Design review of a nanobody against a VRR-NUC domain-containing protein

The target was the VRR-NUC domain-containing protein from Tersicoccus sp. Bi-70.

Target sequence: MLAWPEAELQSNVVALVKALRGRYFHVYDSRRSVPGYPDLHVWFPNCRHPVGLFRELKTERGRLSDEQAVIIEQFRACGYDVGVWRPRDWVSGRIQNELREAAR

Starting nanobody, numbered sequentially rather than by an antibody scheme: QVQLVESGGGLVQAGGSLRLSCGASGTTSDFFFMGWYRQASGKQRELVASINNNGSTNYADSVKGRFTISRDNAKNTVYLQMNSLKPEDTAVYYCKALLESPGGITDYWGQGTQVTVSS

Computed backbone of the complex, before any changes:
């Protein structure tokens, strides 16, 4: 479980987003985007969670790059809901809880 | 419980120097971001300098070449050396740190230390 490749975490997350009738954008080629920008943006059309969630998807041992740390800090300073999701957060139910709360 | 405590602020003449310190207690975990913000009266809080988990540093343009951020991981302490101080540097300086844990990202802030630069 905790040895998940990032793609497995992404697949589980996207499946739940769809089941909750949410929308998402995922950066598939980071070489063609601003370094450090969060991998995933999830939002729900009911607008109860304005702007939605920004999430960096990581393997269990993946490190945040310097560029990721800078953008995460900037987004948090601006009040955006930005965070990091790892396989442990799926196993614990934290990701599911965050998505269900945003979808309400 | 994690606490950040700033020290080293005070009154100094323009052209002078101060060294701020920010000690972290209650954890031995590595913060992936540590930095200094400042807020002048009537203005928004702004990032002054930061140091990341790889040791990379970033500075606001207004302080580049005058301020230096450094980190002592053994003491869980970050420092801001402020040289060639100007009246425009007058502000309350806050230490900030970001920690990633199983519960997510937590922002930690110190209570602030006043820096006043007289002309």
């Amino acid at each position: 479980m905790l040895a998940w490749p990032e793609a497995e975490l992404q697949s589980n997350v996207v499946a739940l987003v769809k089941a909750l009738r949410g929308r998402y954008f995922h950066v598939y080629d980071s070489r063609r985007s601003v370094p450090g920008y969060p991998d995933l943006h999830v939002w729900f059309p009911n607008c109860r969670h304005p702007v939605g969630l920004f999430r960096e998807l990581k393997t269990e041992r993946g490190r945040l790059s310097d560029e990721q740390a800078v953008i995460i800090e900037q987004f948090r300073a601006c009040g955006y809901d930005v965070g990091v999701w790892r396989p442990r957060d799926w196993v614990s139910g934290r990701i599911q809880n965050e998505l269900r709360e945003a979808a309400r | 419980q994690v606490q950040l405590v700033e020290s080293g602020g005070g009154l100094v003449q323009a052209g002078g120097s101060l060294r701020l310190s920010c000690g972290a207690s209650g954890t031995t975990s590595d913060f992936f971001f540590m930095g200094w913000y400042r807020q002048a009266s009537g203005k928004q809080r702004e990032l002054v300098a930061s140091i990341n988990n790889n040791g990379s540093t970033n500075y606001a343009d207004s302080v580049k070449g005058r301020f230096t951020i450094s980190r002592d991981n053994a003491k869980n302490t970050v420092y801001l050396q402020m040289n060639s101080l100007k009246p425009e540097d007058t502000a309350v300086y806050y230490c900030k740190a970001l920690l990633e844990s199983p519960g997510g990202i937590t922002d930690y802030w110190g209570q602030g230390t006043q820096v006043t630069v007289s002309s």

All structures and binding outcomes described here were computed predictions, not measurements.

The first variant combined Gly103Trp and Asp107Trp in the binder's CDR3. Gly103 had grazed target Arg94, and Asp107 had formed a salt bridge with target Arg76. Bearing these swaps, the binder was predicted to bind far less strongly, so the starting design remained the baseline. No reliable binding pose emerged, perhaps because tryptophan could not replace the negative charge, or because two large rings crowded the loop.

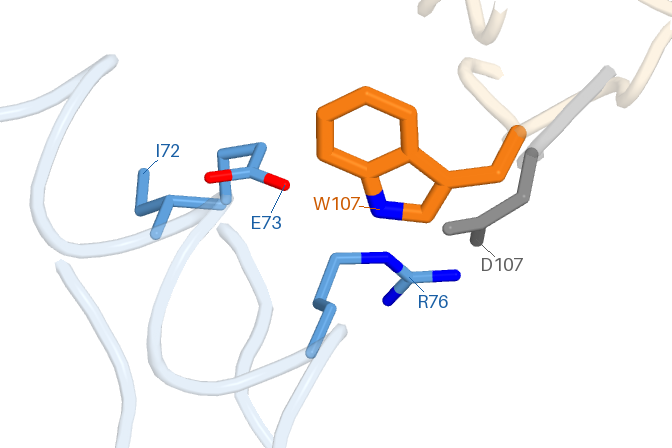
Asp107Trp overlaid on the earlier pose, with the old side chain gray, the new one orange, and target Ile72, Glu73 and Arg76 blue. In every panel, a dashed line is a polar contact in that particular model; the text goes by what most predictions agree on, which may be fewer bonds.

Next came Phe33Ile, Asn52Tyr and Asp107Tyr. The old residues had touched target Glu73, Asp66 and Arg76, respectively. This mutant was expected to bind far less avidly than the baseline. Its placement was uncertain, and although the acid at binder position 107 was again missing, any of the swaps could have been responsible.

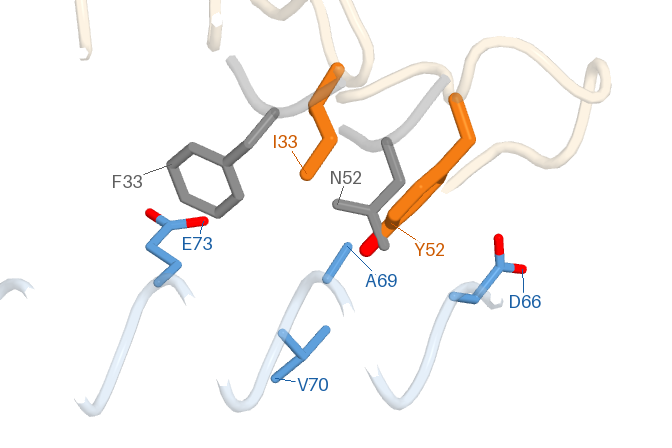
Asn52Tyr and Phe33Ile with target Asp66, Ala69, Val70 and Glu73.

Asn54Gly removed a CDR2 side chain that had rested against and hydrogen-bonded to target Asp66, while Ser101Tyr replaced one that had brushed target Arg88. The variant showed better predicted binding and became the baseline. Binder Gly54 and Ser56 both gained backbone hydrogen bonds to target Asp66, while Tyr101 stayed peripheral. Glycine may have let the loop settle around the acid, though neither swap was tested alone.

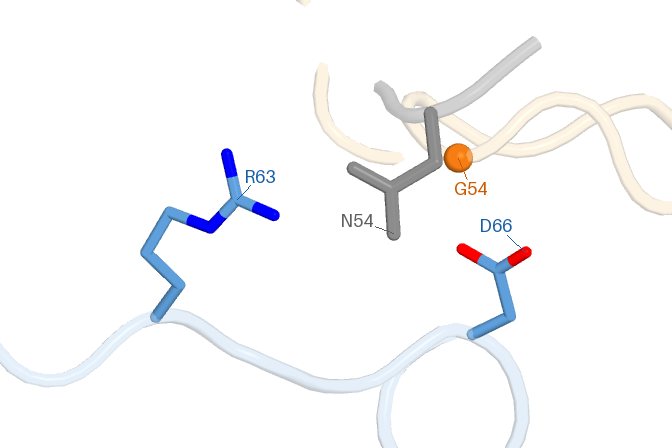
Asn54Gly with target Arg63 and Asp66.

Phe33Tyr and Tyr101Thr changed a ring lying against target Glu73 and another skimming target Arg88. Relative to the baseline, they made the nanobody a much poorer predicted binder. With no dependable pose, contacts could not explain the loss.

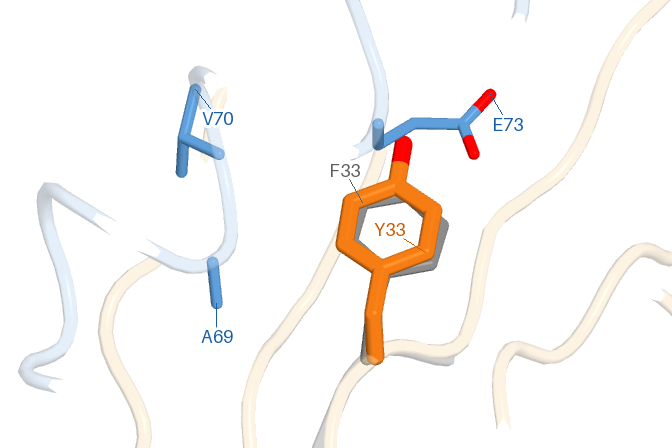
Phe33Tyr with target Ala69, Val70 and Glu73.

Asn53Val, Tyr101Phe and Gly104Phe altered residues in marginal contact with target Asp66, Arg88 and Arg94, respectively. For this variant, the interface was predicted to bind far worse. No convincing complex formed, possibly because the more hydrophobic side chains suited those charged neighbours poorly.

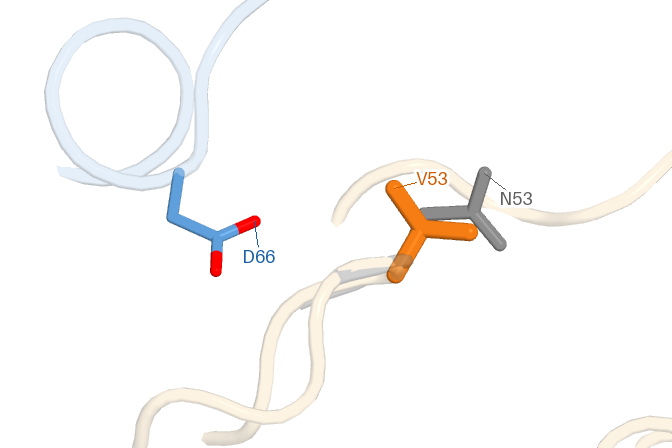
Asn53Val with target Asp66.

Phe33Pro, Leu98Ile and Thr106Ser followed. Binder Phe33 and Leu98 had both pressed against target Glu73, and Thr106 had just reached target Arg76. With these substitutions, the binder was computed to bind much less strongly. Its pose was unresolved, but proline and the beta-branched isoleucine may have distorted the surface that met that glutamate.

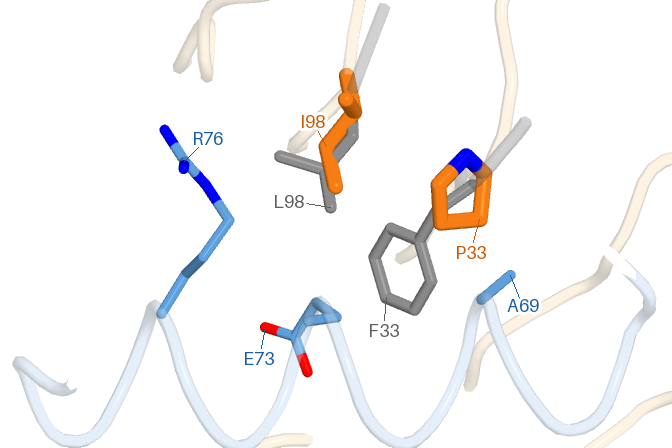
Leu98Ile and Phe33Pro overlaid on the earlier pose, with target Ala69, Glu73 and Arg76.

Another variant carried Ser29Phe, Gly54Asn and Gly103Arg. Ser29 had lacked a lasting contact, the Gly54 backbone had bonded to target Asp66, and Gly103 had grazed target Arg94. The mutant was expected to bind much less avidly than the baseline. It could not be placed reliably, and repulsion between the new arginine and target Arg94 was one possible cause.

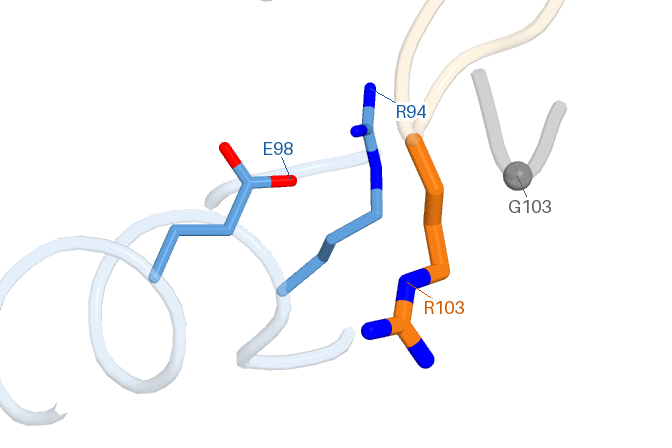
Gly103Arg overlaid on the earlier pose, with target Arg94 and Glu98.

Phe33Tyr was then joined by Pro102Arg and Ile105Val. Phe33 had leaned on target Glu73, and Pro102 had brushed target Arg88, Asp89 and Arg94. Ile105 had lain against target Arg76 and Gly83, with a backbone hydrogen bond to the former. Compared with the baseline, the swaps made a far poorer binder in the prediction. No trustworthy pose resulted, perhaps reflecting an arginine placed near two others, or reduced packing from valine.

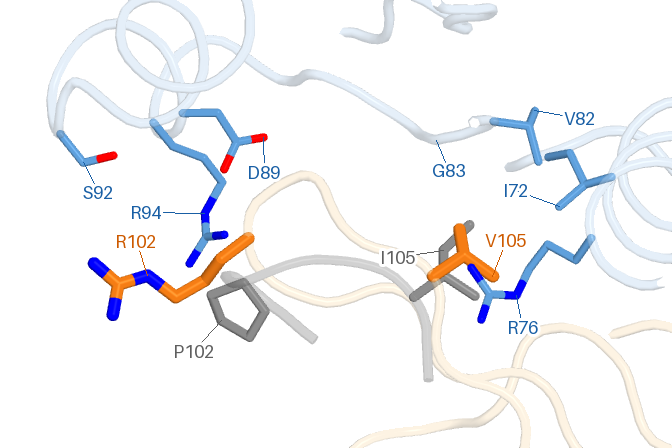
Ile105Val and Pro102Arg with target Ile72, Arg76, Gly83, Asp89 and Arg94.

Gly55His and Gly104Glu added side chains where the binder had only skimmed target Asp66 and Arg94. The modelled interface bound worse. His55 remained marginal, and Glu104 found no stable partner. Binder Gly103 gained a backbone hydrogen bond to target Asp89, but Ser56 lost a hydrogen bond to target Asp66 and Glu100 lost its salt bridge to target Arg88. Replacing flexible glycines may have shifted both loops.

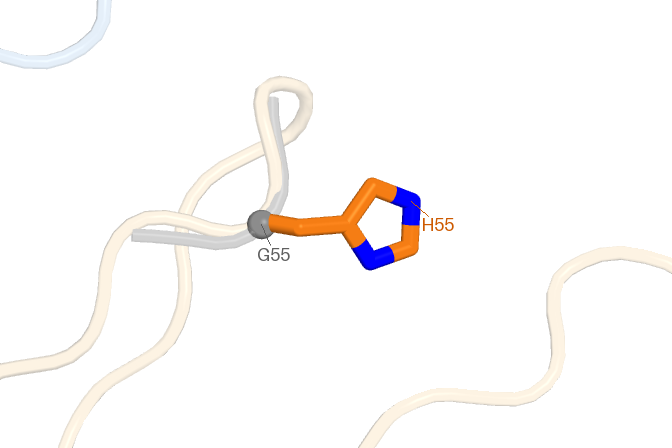
Gly55His, with no target residue near enough to draw.

Asp30Asn, Phe33Tyr and Asn52Thr were tried together. Asp30 had made no persistent contact, Phe33 had rested on target Glu73, and Asn52 had touched target Asp66 and hydrogen-bonded to its backbone. Bearing these swaps, the binder was predicted to bind far more strongly, and it became the baseline. Asn30 still had no partner and Tyr33 kept the ring's packing. Thr52 sat against target Asp66 and hydrogen-bonded to it, while binder Ser56 lost its hydrogen bonds there.

The compact threonine may have fitted that aspartate better, and removing a negative charge may have helped the binder approach an acidic patch, but no swap was isolated. The earlier losses involving Tyr33 evidently depended on the residues that accompanied it.

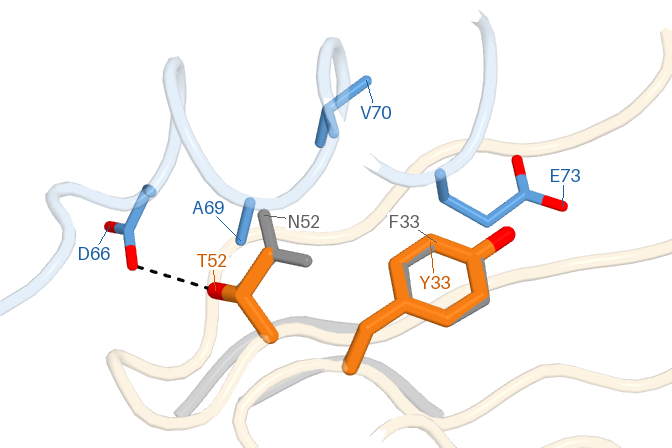
Asn52Thr and Phe33Tyr with target Asp66, Ala69, Val70 and Glu73.

Ile105Val and Asp107Glu were made on this baseline, where Ile105 had nestled against target Ile72, Arg76 and Gly83 and Asp107 had paired with target Arg76. The mutant was expected to bind far less avidly. The backbone hydrogen bond and salt bridge to that arginine survived, but Val105 no longer packed against target Ile72 or Gly83. Valine, one carbon smaller, may have underfilled the site, though the longer glutamate could also have contributed.

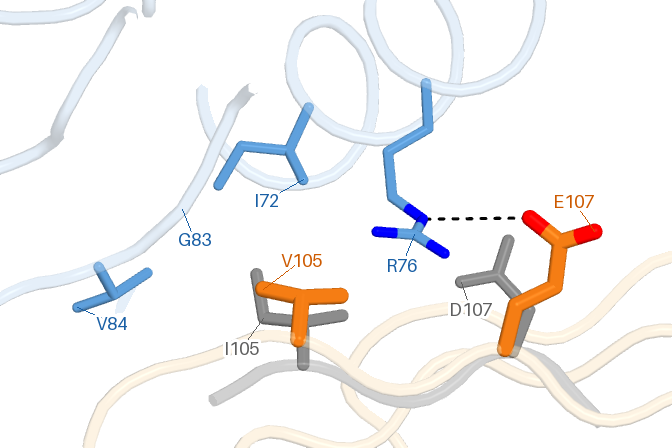
Ile105Val and Asp107Glu with target Ile72, Arg76, Gly83 and Val84.

Asn53Asp, at a position without a stable contact, was next combined with Ile105Val and Asp107Glu, both beside target Arg76. The variant showed much poorer predicted binding. Val105 lost the same packing, and binder Glu100 lost its bridge to target Arg88, although Leu98 gained contact with target Arg76. Asp53 lay close to target Asp66, probably adding repulsion.

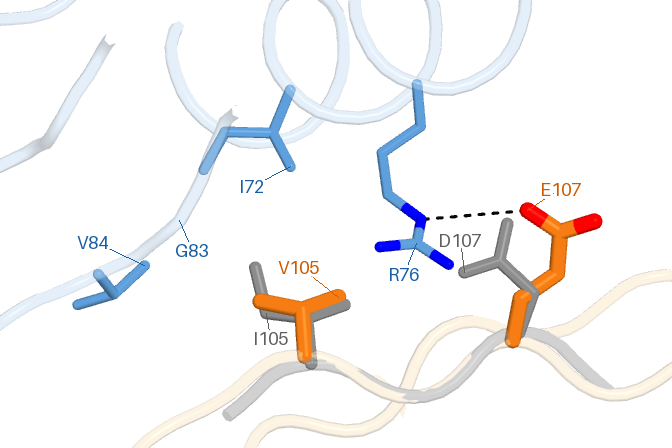
Ile105Val and Asp107Glu beside target Ile72, Arg76, Gly83 and Val84.

Tyr101Thr then accompanied Ile105Val and Asp107Glu, removing a light touch on target Arg88 while again changing the partners of target Arg76. Relative to the baseline, these swaps made a poorer predicted binder. Thr101 had no lasting contact, and the binder traded a backbone hydrogen bond from Pro102 to target Arg94 for one from Gly103 to target Asp89. Val105 lost target Gly83 but kept Ile72, which may have softened the decline.

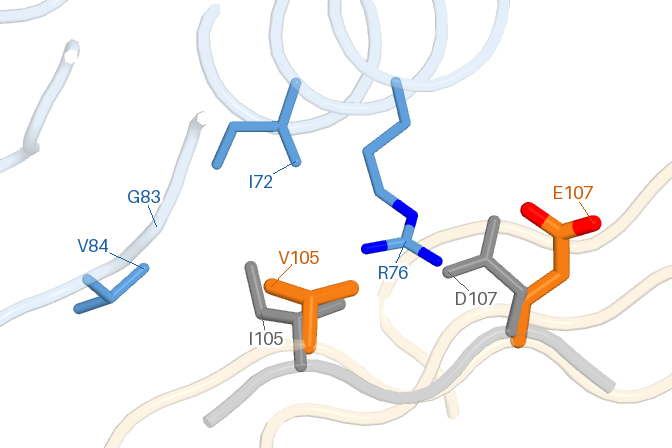
Ile105Val and Asp107Glu near target Ile72, Arg76, Gly83 and Val84.

Pro102Ser was paired with Ile105Val. The proline had made a backbone hydrogen bond to target Arg94, and the isoleucine had spanned target Ile72, Arg76 and Gly83. For this variant, the modelled interface bound worse. Ser102 made only glancing contacts, and Val105 held only target Arg76. A looser loop and thinner packing were both plausible causes.

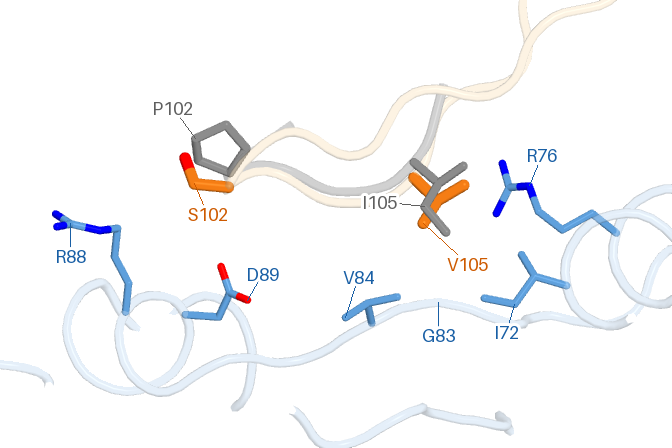
Ile105Val and Pro102Ser with target Ile72, Arg76, Gly83, Arg88 and Asp89.

Pro102Ser, Ile105Val and Asp107Glu together altered those same two sites and the acid paired with target Arg76. Carrying all three, the binder was predicted to bind far less strongly. Glu107 kept the salt bridge, but Val105 now also lost its backbone hydrogen bond. Comparison with the preceding variant suggested that the longer acid carried its own cost here, perhaps by displacing the loop.

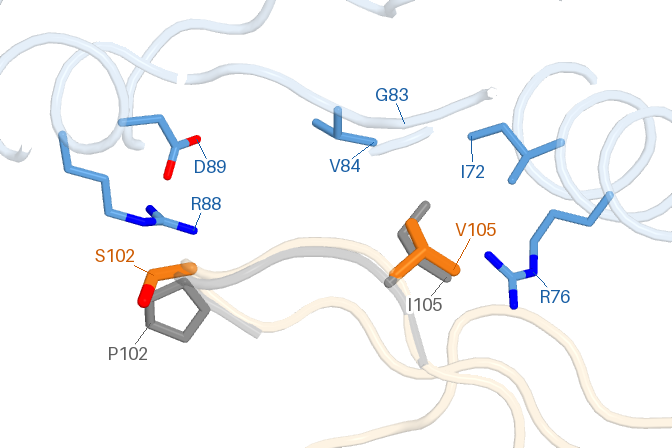
Ile105Val and Pro102Ser near target Ile72, Arg76, Gly83, Arg88 and Asp89.

Ser56Arg and Ile105Gln replaced a serine resting on target Asp66 and the isoleucine covering target Ile72, Arg76 and Gly83. This mutant was expected to bind much less avidly than the baseline. No credible pose was found. Arginine may have been too bulky despite its complementary charge, or glutamine too polar for its site.

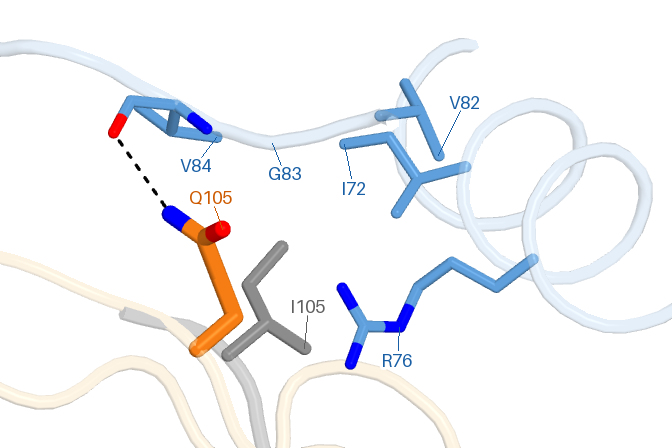
Ile105Gln with target Ile72, Arg76, Val82, Gly83 and Val84.

Asn30Gly and Ile105Val changed one residue with no regular partner and one seated on target Ile72, Arg76 and Gly83. The variant showed far poorer computed binding. Val105 again lost target Ile72 and Gly83, while binder Gly103 gained a backbone hydrogen bond to target Asp89. The recurring loss of packing implicated valine, although glycine might also have loosened CDR1.

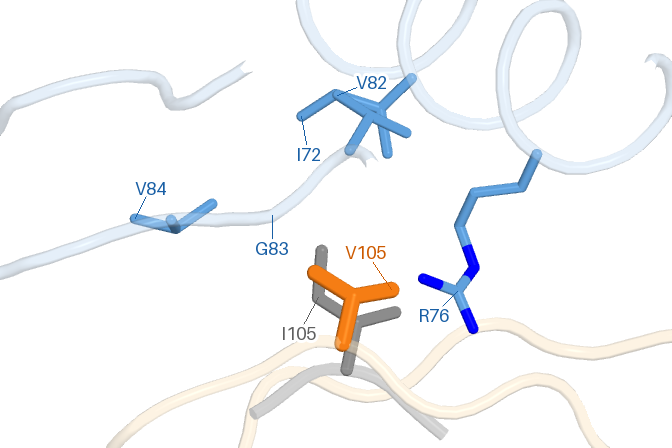
Ile105Val with target Ile72, Arg76, Val82, Gly83 and Val84.

Glu100Tyr came with Ile105Asp. Glu100 had lain against target Val84 and formed salt bridges with target Arg86 and Arg88, while Ile105 had occupied the site by target Ile72, Arg76 and Gly83. Against the baseline, the pair made a far poorer predicted binder. It had no reliable pose, plausibly because tyrosine could not form those bridges and aspartate put charge into a packing site.

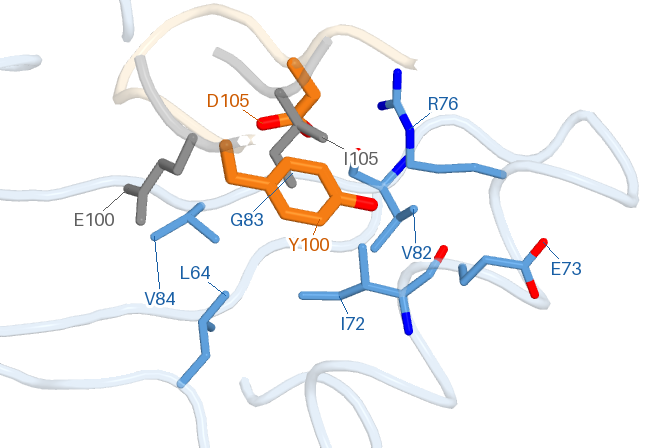
Glu100Tyr and Ile105Asp overlaid on the earlier pose, with target Leu64, Ile72, Arg76, Gly83 and Val84.

The best design carried Asp30Asn, Phe33Tyr, Asn52Thr, Asn54Gly and Ser101Tyr. It was predicted to bind far better than the starting nanobody, with moderate confidence in its interface.

Final sequence: QVQLVESGGGLVQAGGSLRLSCGASGTTSNFFYMGWYRQASGKQRELVASITNGGSTNYADSVKGRFTISRDNAKNTVYLQMNSLKPEDTAVYYCKALLEYPGGITDYWGQGTQVTVSS

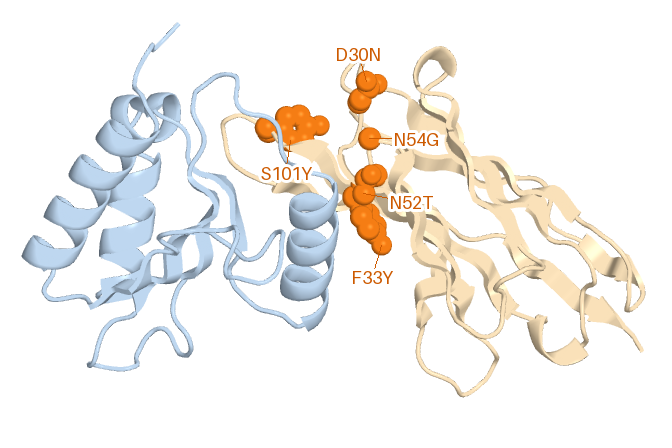
The final complex, with the target pale blue, the binder pale orange and the changed side chains as orange spheres.

Overall, the predictions favored small CDR2 residues around target Asp66, with hydrogen bonds from binder Thr52 and the Gly54 backbone, and Ser56 alongside. Target Glu73 was met by packing from binder Tyr33 and Leu98, a hydrogen bond from Tyr37 and a salt bridge from Lys96. The ring of binder Phe32 covered target Leu64, Ala69 and Ile72. Phe32, Tyr37 and Lys96 were never varied, so their importance was inferred from contacts alone.

In CDR3, the predictions favored glutamate at 100 for target Arg86 and Arg88, proline at 102 with its backbone bond to target Arg94, isoleucine at 105 to span target Ile72, Arg76 and Gly83, and the short aspartate at 107 for target Arg76. They disfavored every variant that replaced Ile105 or Asp107, even conservatively, as well as those that put like charges together or added bulk at binder glycines 55, 103 or 104. Because the swaps always came in groups, these preferences were better supported in combination than individually.